The target is a lipoprotein SmpA/OmlA domain-containing protein from a Flammeovirgaceae bacterium. Its site is a largely helical surface of charged and aliphatic side chains, adjoined by strands and loops.

Target sequence: MINHILLYKPNIDKLSTKTFILSIKFKYFAYLVVVLCSCYPTPKVQGFDQNQWEKDLVECNNYRTKQGAPLLINQKDVVLGSNQNEIISLLGSPTKQRLDKRNRKFFFYQLNCENTIELSIRFNAIGAAKEIMIVN

The binder is a nanobody, starting from this sequence: QVKLQESGGGLVQPGGSLRLSCASSVPISSLVSMGWYRQAPGKQRELVAGIYSSGSTNYADSVKGRFTISRDDAKNTVFLQMNSLTTEDTAVYYCNAHAYRDGGLNKYWGQGTQVTVSS

Predicted starting complex, target first:
Amino acid sequence: MINHILLYKPNIDKLSTKTFILSIKFKYFAYLVVVLCSCYPTPKVQGFDQNQWEKDLVECNNYRTKQGAPLLINQKDVVLGSNQNEIISLLGSPTKQRLDKRNRKFFFYQLNCENTIELSIRFNAIGAAKEIMIVN
Amino acid sequence: QVKLQESGGGLVQPGGSLRLSCASSVPISSLVSMGWYRQAPGKQRELVAGIYSSGSTNYADSVKGRFTISRDDAKNTVFLQMNSLTTEDTAVYYCNAHAYRDGGLNKYWGQGTQVTVSS
């Protein structure tokens, strides 16, 4: 009877310790995932440089026309369906906004320093991006 | 209309420090960028430092490591901390802002503040 208790006790302690360590590692992994998802989600456009996009109208390096806007158009499946806040998270504040007579919301982004080319994003009635196009 | 008011210019010895301030008449969170340019006698106006709404900054090579631009949204103010000043930093310093107005990106300037570095 005593020998059963001694053998049983050591094995239980070792198993409990390994289970506790795995639980701690899983908890930290869940924390990392939560931290990564705690931000306002930004659409993932491959190769898009938000810093160069933001600076381009001040620095006039043609990033928006030569790289930024083409990346957005070529990857519009990532952009369409986004709400206004997600678009702002990606592109910053629009140059101008418009609400037409049918209550459709538009964002316009100036693409060059001469202000002759714009990116237009139209939102549907529930606030999801439905159309993205370059307007000369 | 965006109005900009500079302060903090003056006379300082080489190796000294100054802090320039630029107050905005509108919330600086609504601006695309703010920054500082300078113009020395006989030279063209040049960028010194800029700060964007994201908090991203840029600096002229001649001031990198010596000057720091920062912003205080609660005070509607942008600062330029200028350390290790030399006589070549002597110029009129202009505050600048970019904002979306009337469907485009517009520039706004302060009146300038004199900085003189002299022994």

Numbering is sequential along each chain and follows no antibody scheme. The binder's CDR2 meets target E54, K55, V58 and E59, while its CDR3 reaches L57, V58, P94, T95, Q110 and N115. All structures and changes in binding described here are computed predictions, not measurements.

The first trial is Y52H. Binder Y52, in CDR2, lies against target E54, K55 and V58 and hydrogen-bonds to E59. With this edit, the complex is predicted to be far less stable. The variant cannot be placed reliably on the target, but histidine is plausibly too short to keep both the packing and the bond to E59.

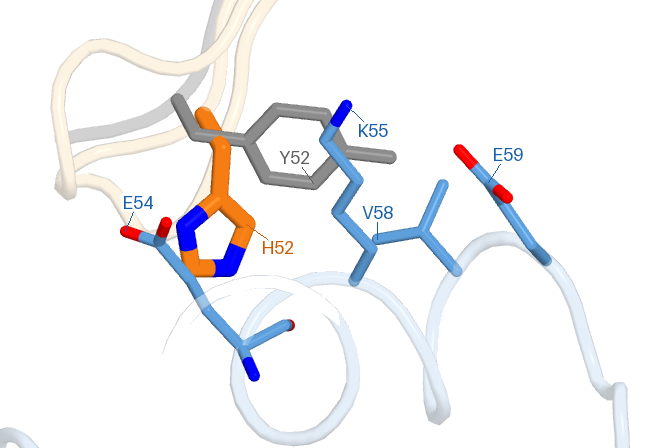
Y52H is overlaid on the earlier pose beside target E54, K55, V58 and E59, with the old side chain gray, the new one orange and target residues blue. The close-ups each come from a single predicted structure, whose polar contacts are dashed; the text follows the consensus of the predictions, so the two can differ.

S56V replaces a CDR2 serine that hydrogen-bonds to target K55. This variant is predicted to bind far less tightly than the running best, still the starting design. Its contacts are uncertain, though valine has no hydroxyl to offer the lysine and its branching may crowd the loop.

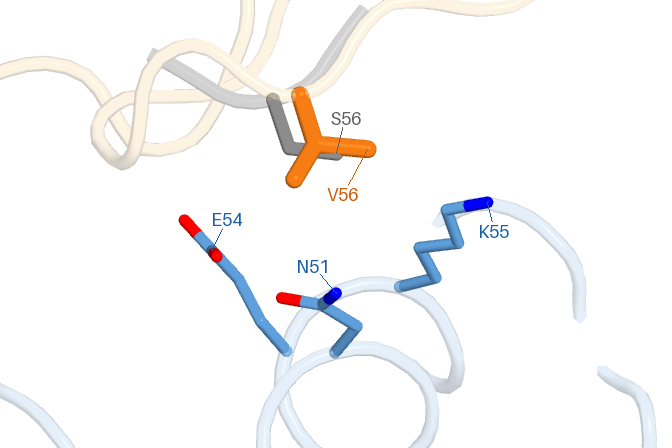
S56V is shown with target N51, E54 and K55.

S54R alters a CDR2 residue that bonds to target E54 through both backbone and side chain. Given this edit, the binder is expected to bind about as before, and serine stays. Arginine keeps the backbone bond, rests against target Q50 and E54, and bonds to Q50 and N51. Binder S53 gains a backbone bond to E54, while binder L105 loses its bond to Q110, so gains and losses may cancel.

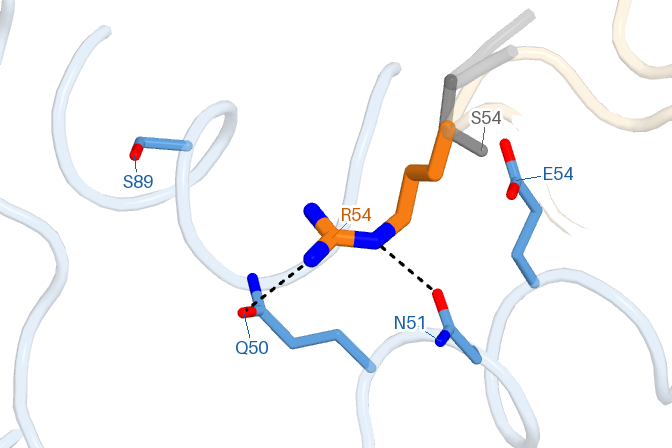
S54R is shown with target Q50, N51, E54 and S89.

S56G removes the serine side chain that bonds to target K55. The modelled complex becomes less stable. Glycine makes no lasting contact, which suggests that small size alone is insufficient and the hydroxyl matters.

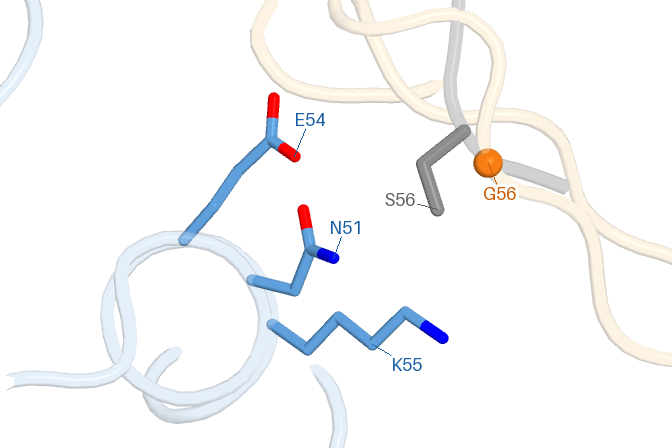
S56G appears beside target N51, E54 and K55.

S56R/H98Y changes that same partner of target K55 together with a CDR3 histidine resting on target V58. The variant is predicted to bind much less tightly than the running best, and no dependable arrangement of the complex emerges. Arginine beside a lysine may be repelled, but the effects of the two edits cannot be separated.

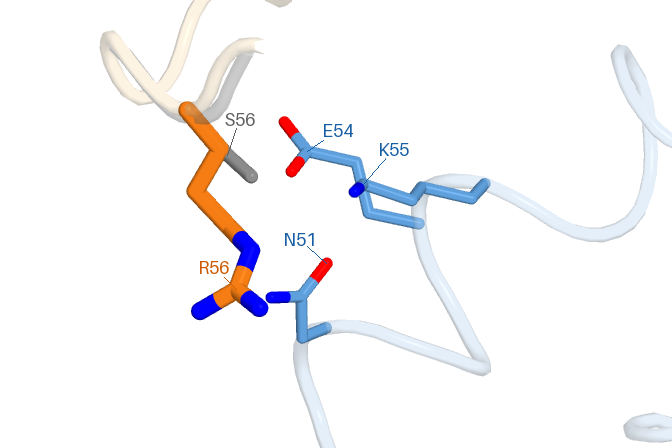
S56R is overlaid on the earlier pose near target N51, E54 and K55.

G104P/L105F acts on CDR3. Binder G104 only grazes target T95, Q110 and N115, while L105 lies against target L57 and bonds through its backbone to Q110. With both edits, the binder is expected to bind far worse. Its placement is unresolved; proline may distort the loop, phenylalanine may be too bulky, or both.

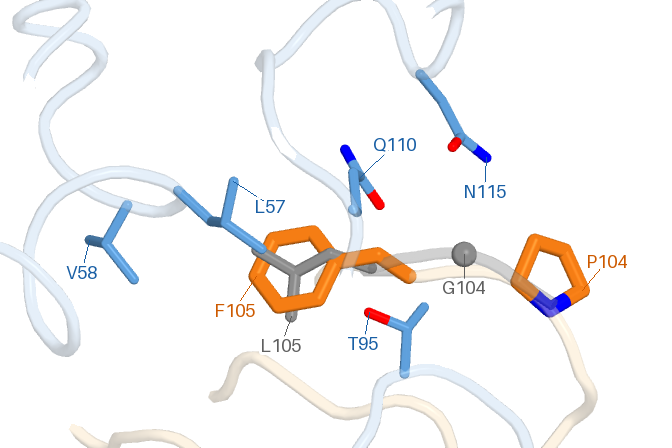
G104P/L105F is overlaid on the earlier pose with target L57, V58, T95, Q110 and N115.

S53Y/N58S changes two CDR2 residues, S53 bonded to target E54 and N58 bonded to target E59. The complex is predicted to be more stable, and this variant becomes the running best. Binder S58 bonds to both K55 and E59, whereas Y53 merely brushes E54, and binder G103 loses its backbone bond to target N115. The bridging serine is a plausible source of the gain, although this trial does not isolate it.

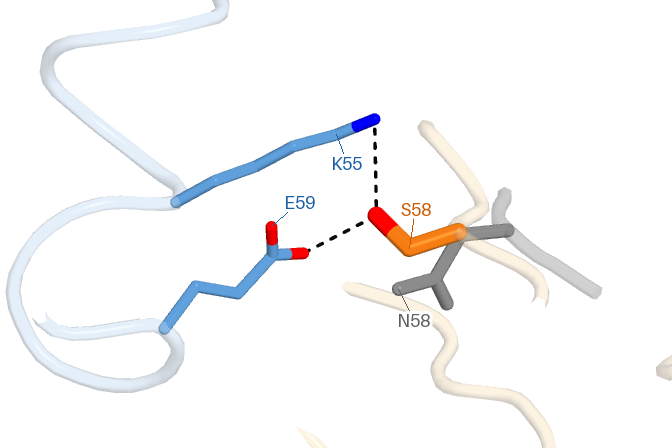
N58S is shown with target K55 and E59.

S56Y replaces a serine that, in the new running best, bonds to target N51. The variant's predicted binding is far weaker. Tyrosine leans on target N51 and K55, and binder L47 reaches E59, but binder T57 and S58 lose their hydrogen bonds to K55. The ring probably disturbs the polar network around that lysine.

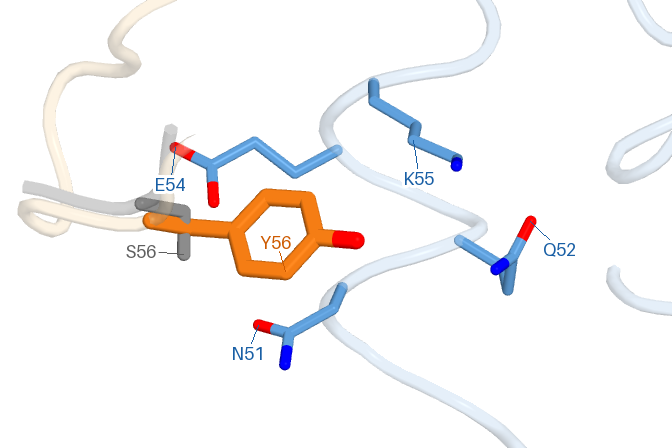
S56Y is shown among target N51, Q52, E54 and K55.

L105V shortens the CDR3 leucine that touches target L57 and makes a backbone bond to Q110. The binder is expected to bind much as before, so leucine remains. Valine preserves both interactions, and binder Y100 gains a bond to the backbone of target S93. A smaller aliphatic group apparently suffices.

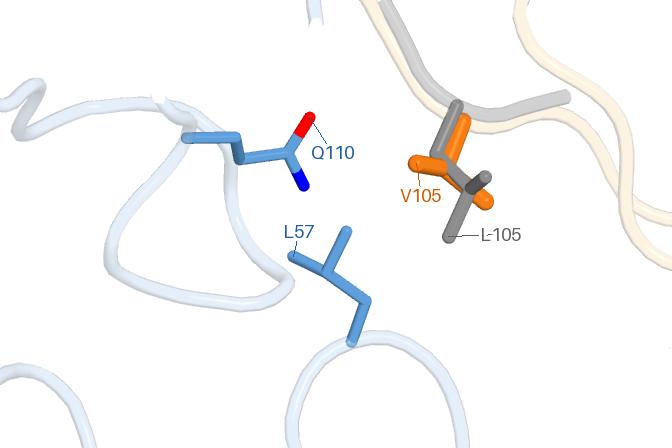
L105V appears beside target L57 and Q110.

T57N changes a CDR2 residue whose backbone bonds to target K55. With asparagine here, the computed complex is far less stable. The backbone bond survives, but binder S58 loses its bond to K55, and binder S56 switches from target N51 to E54. The cost may therefore be indirect, arising from a rearranged loop.

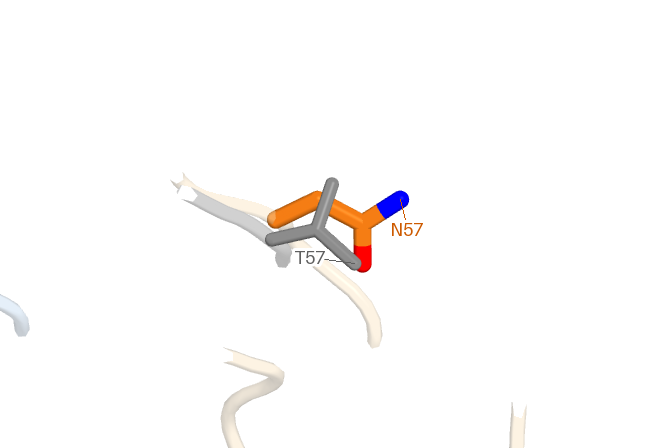
T57N is shown, with no target residue near enough to draw.

Y100L replaces a CDR3 ring that lies across target L57, S93, P94 and T95. The variant is predicted to bind more tightly than the running best, and the edit is carried forward. Leucine rests only on T95, and binder S56 loses its bond to target N51. These contacts do not explain the gain.

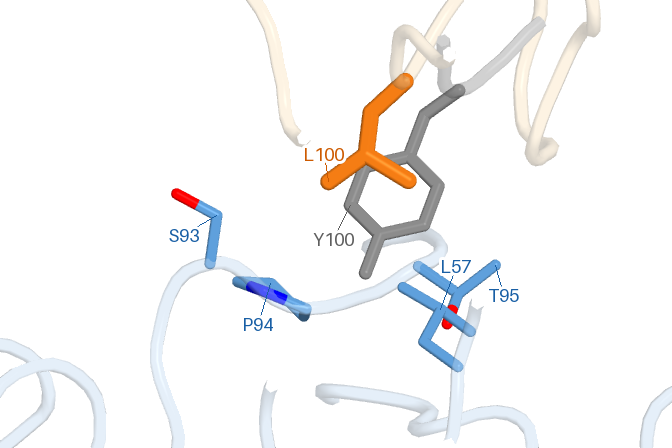
Y100L is shown with target L57, S93, P94 and T95.

S58I alters the binder serine bridging target K55 and E59. Given isoleucine, the binder is expected to bind far worse. The new side chain touches E59 but bonds to neither residue. Binder V32 gains contact with target L57 and binder S56 regains N51, yet these seem poor compensation for putting hydrocarbon beside charged groups.

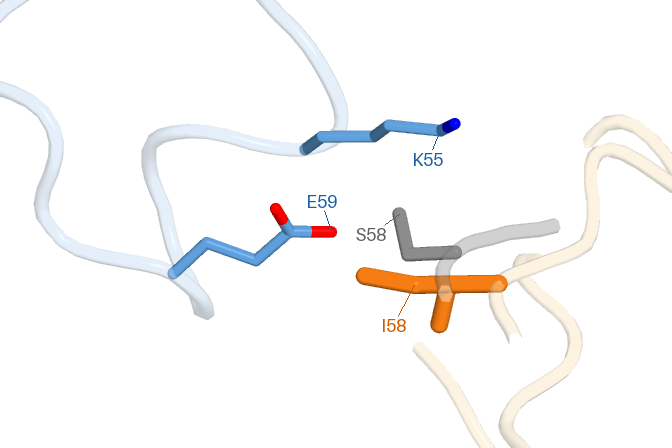
S58I appears with target K55 and E59.

T57L returns to the binder threonine whose backbone bonds to target K55. The modelled complex is about as stable as before, and threonine is kept. Leucine retains the bond and, unlike asparagine, leaves neighboring contacts intact. This position probably tolerates a change of side chain so long as the loop is undisturbed.

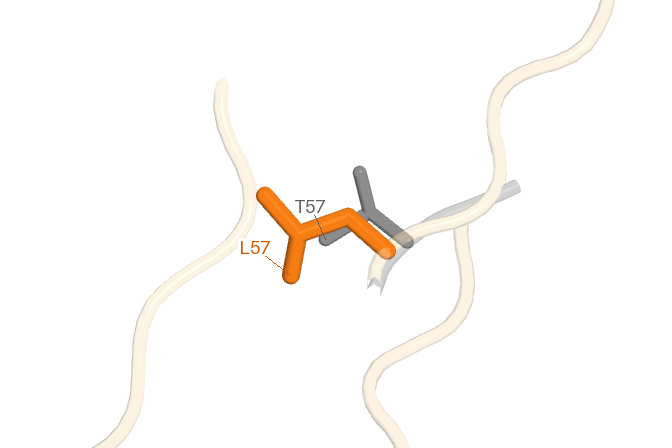
T57L is shown, with no target residue close enough to include.

V32Y enlarges a CDR1 residue that scarcely reaches target L57 and V58. Predicted binding is tighter, and the variant becomes the running best. Tyrosine settles against target E54, L57 and V58 and hydrogen-bonds to R64 and the backbone of E54. Binder Y53 now lies on E54, while L100 leaves target T95. The ring likely fills unused space, with its hydroxyl anchored to polar partners.

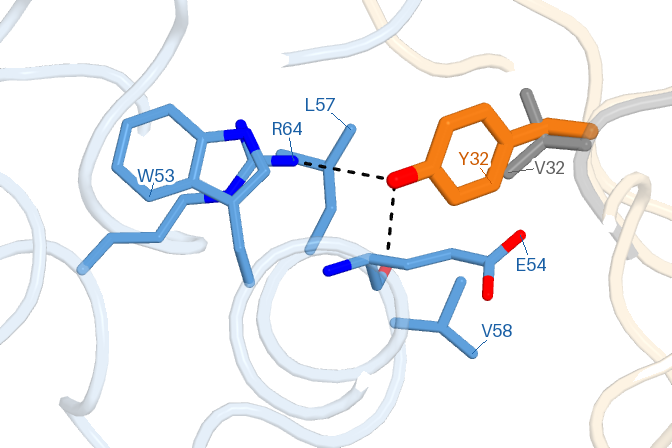
V32Y is shown among target W53, E54, L57, V58 and R64.

Y53S restores the original serine in place of the binder ring lying on target E54. The binder is expected to bind about equally well, and tyrosine stays. Serine exchanges packing for a hydrogen bond to E54. This hints that N58S supplied the earlier joint gain, though the surrounding design has since changed.

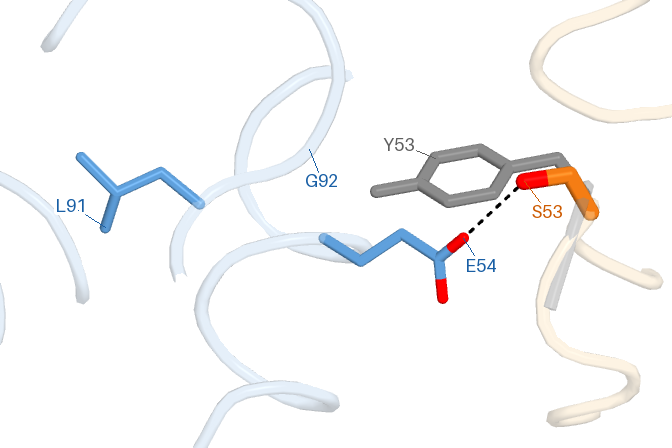
Y53S appears with target E54, L91 and G92.

S58Y puts a ring where the binder serine bonds to target K55 and E59. The complex is predicted to be less stable. Tyrosine lies against E59 without either bond, and binder S56 also loses its bond to K55. A hydroxyl seems useful here only when held close to the backbone.

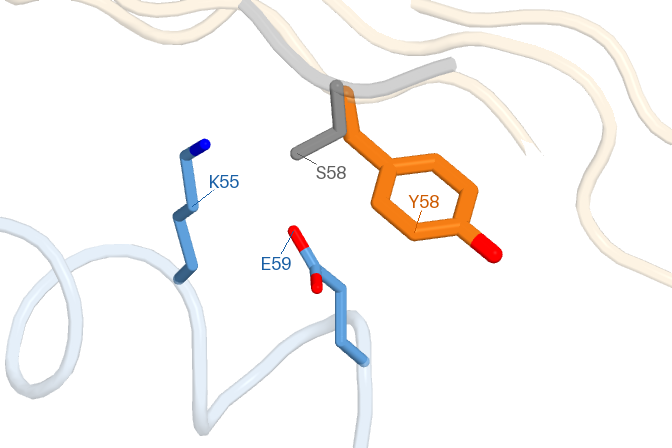
S58Y is shown beside target K55 and E59.

Y32W/L100I changes the CDR1 tyrosine engaging target E54, L57, V58 and R64, and the CDR3 leucine now touching target S93. The variant is predicted to bind less tightly than the running best. Tryptophan keeps the E54 interactions but loses the others, isoleucine touches S93 and T95, and binder Y52 no longer packs against target E59. A poorer fit of tryptophan is plausible, but neither edit is tested alone.

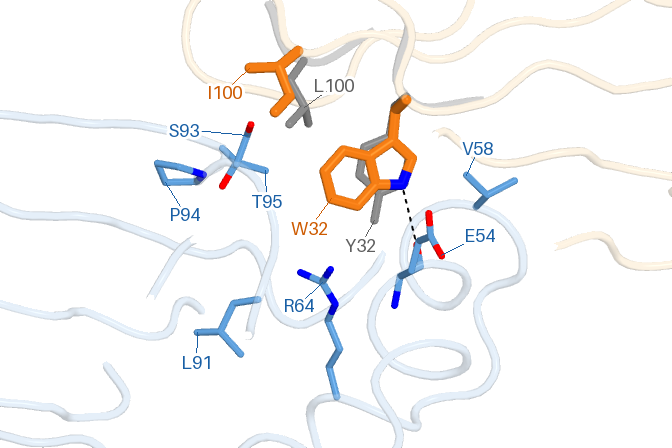
Y32W/L100I is shown with target E54, V58, R64, L91, S93, P94 and T95.

The overall best design carries V32Y/S53Y/N58S/Y100L. It is predicted to bind far better than the starting design, with a confidently modelled interface.

Final sequence: QVKLQESGGGLVQPGGSLRLSCASSVPISSLYSMGWYRQAPGKQRELVAGIYYSGSTSYADSVKGRFTISRDDAKNTVFLQMNSLTTEDTAVYYCNAHALRDGGLNKYWGQGTQVTVSS

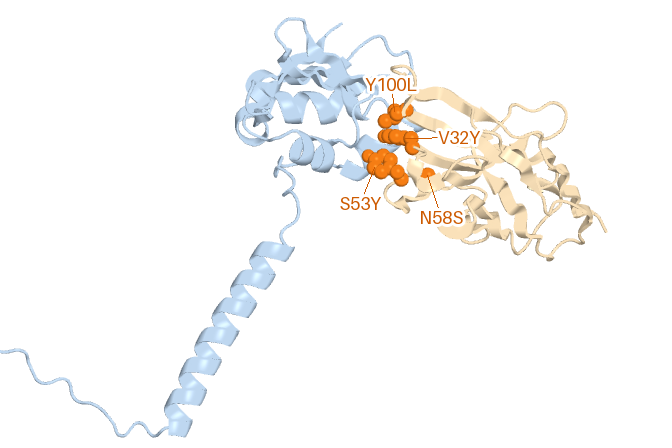
The final complex shows the target in pale blue and the binder in pale orange, with side chains that differ from the start as orange spheres.

The predictions favor a binder that surrounds the target's helical stretch from E54 to E59 with tyrosines and small polar groups. Tyrosines at binder positions 32 and 52 combine packing with hydrogen bonds, reaching target R64 and E59 respectively. Serines at 56 and 58, with the backbone of 57, hold target K55, and S58 also bonds to E59. In CDR3, leucine is favored over tyrosine at 100, and either leucine or valine serves at 105 against target L57. Binder positions 53 and 54 accept the alternatives tried.

The predictions disfavor histidine at binder position 52, asparagine at 57, glycine at 56, and branched or aromatic side chains at 56 or 58. S56R/H98Y, G104P/L105F and Y32W/L100I are disfavored as pairs. Added bulk appears most useful where it reaches unoccupied surface, as at 32, and costly where it displaces the hydrogen bonds around target K55 and E59.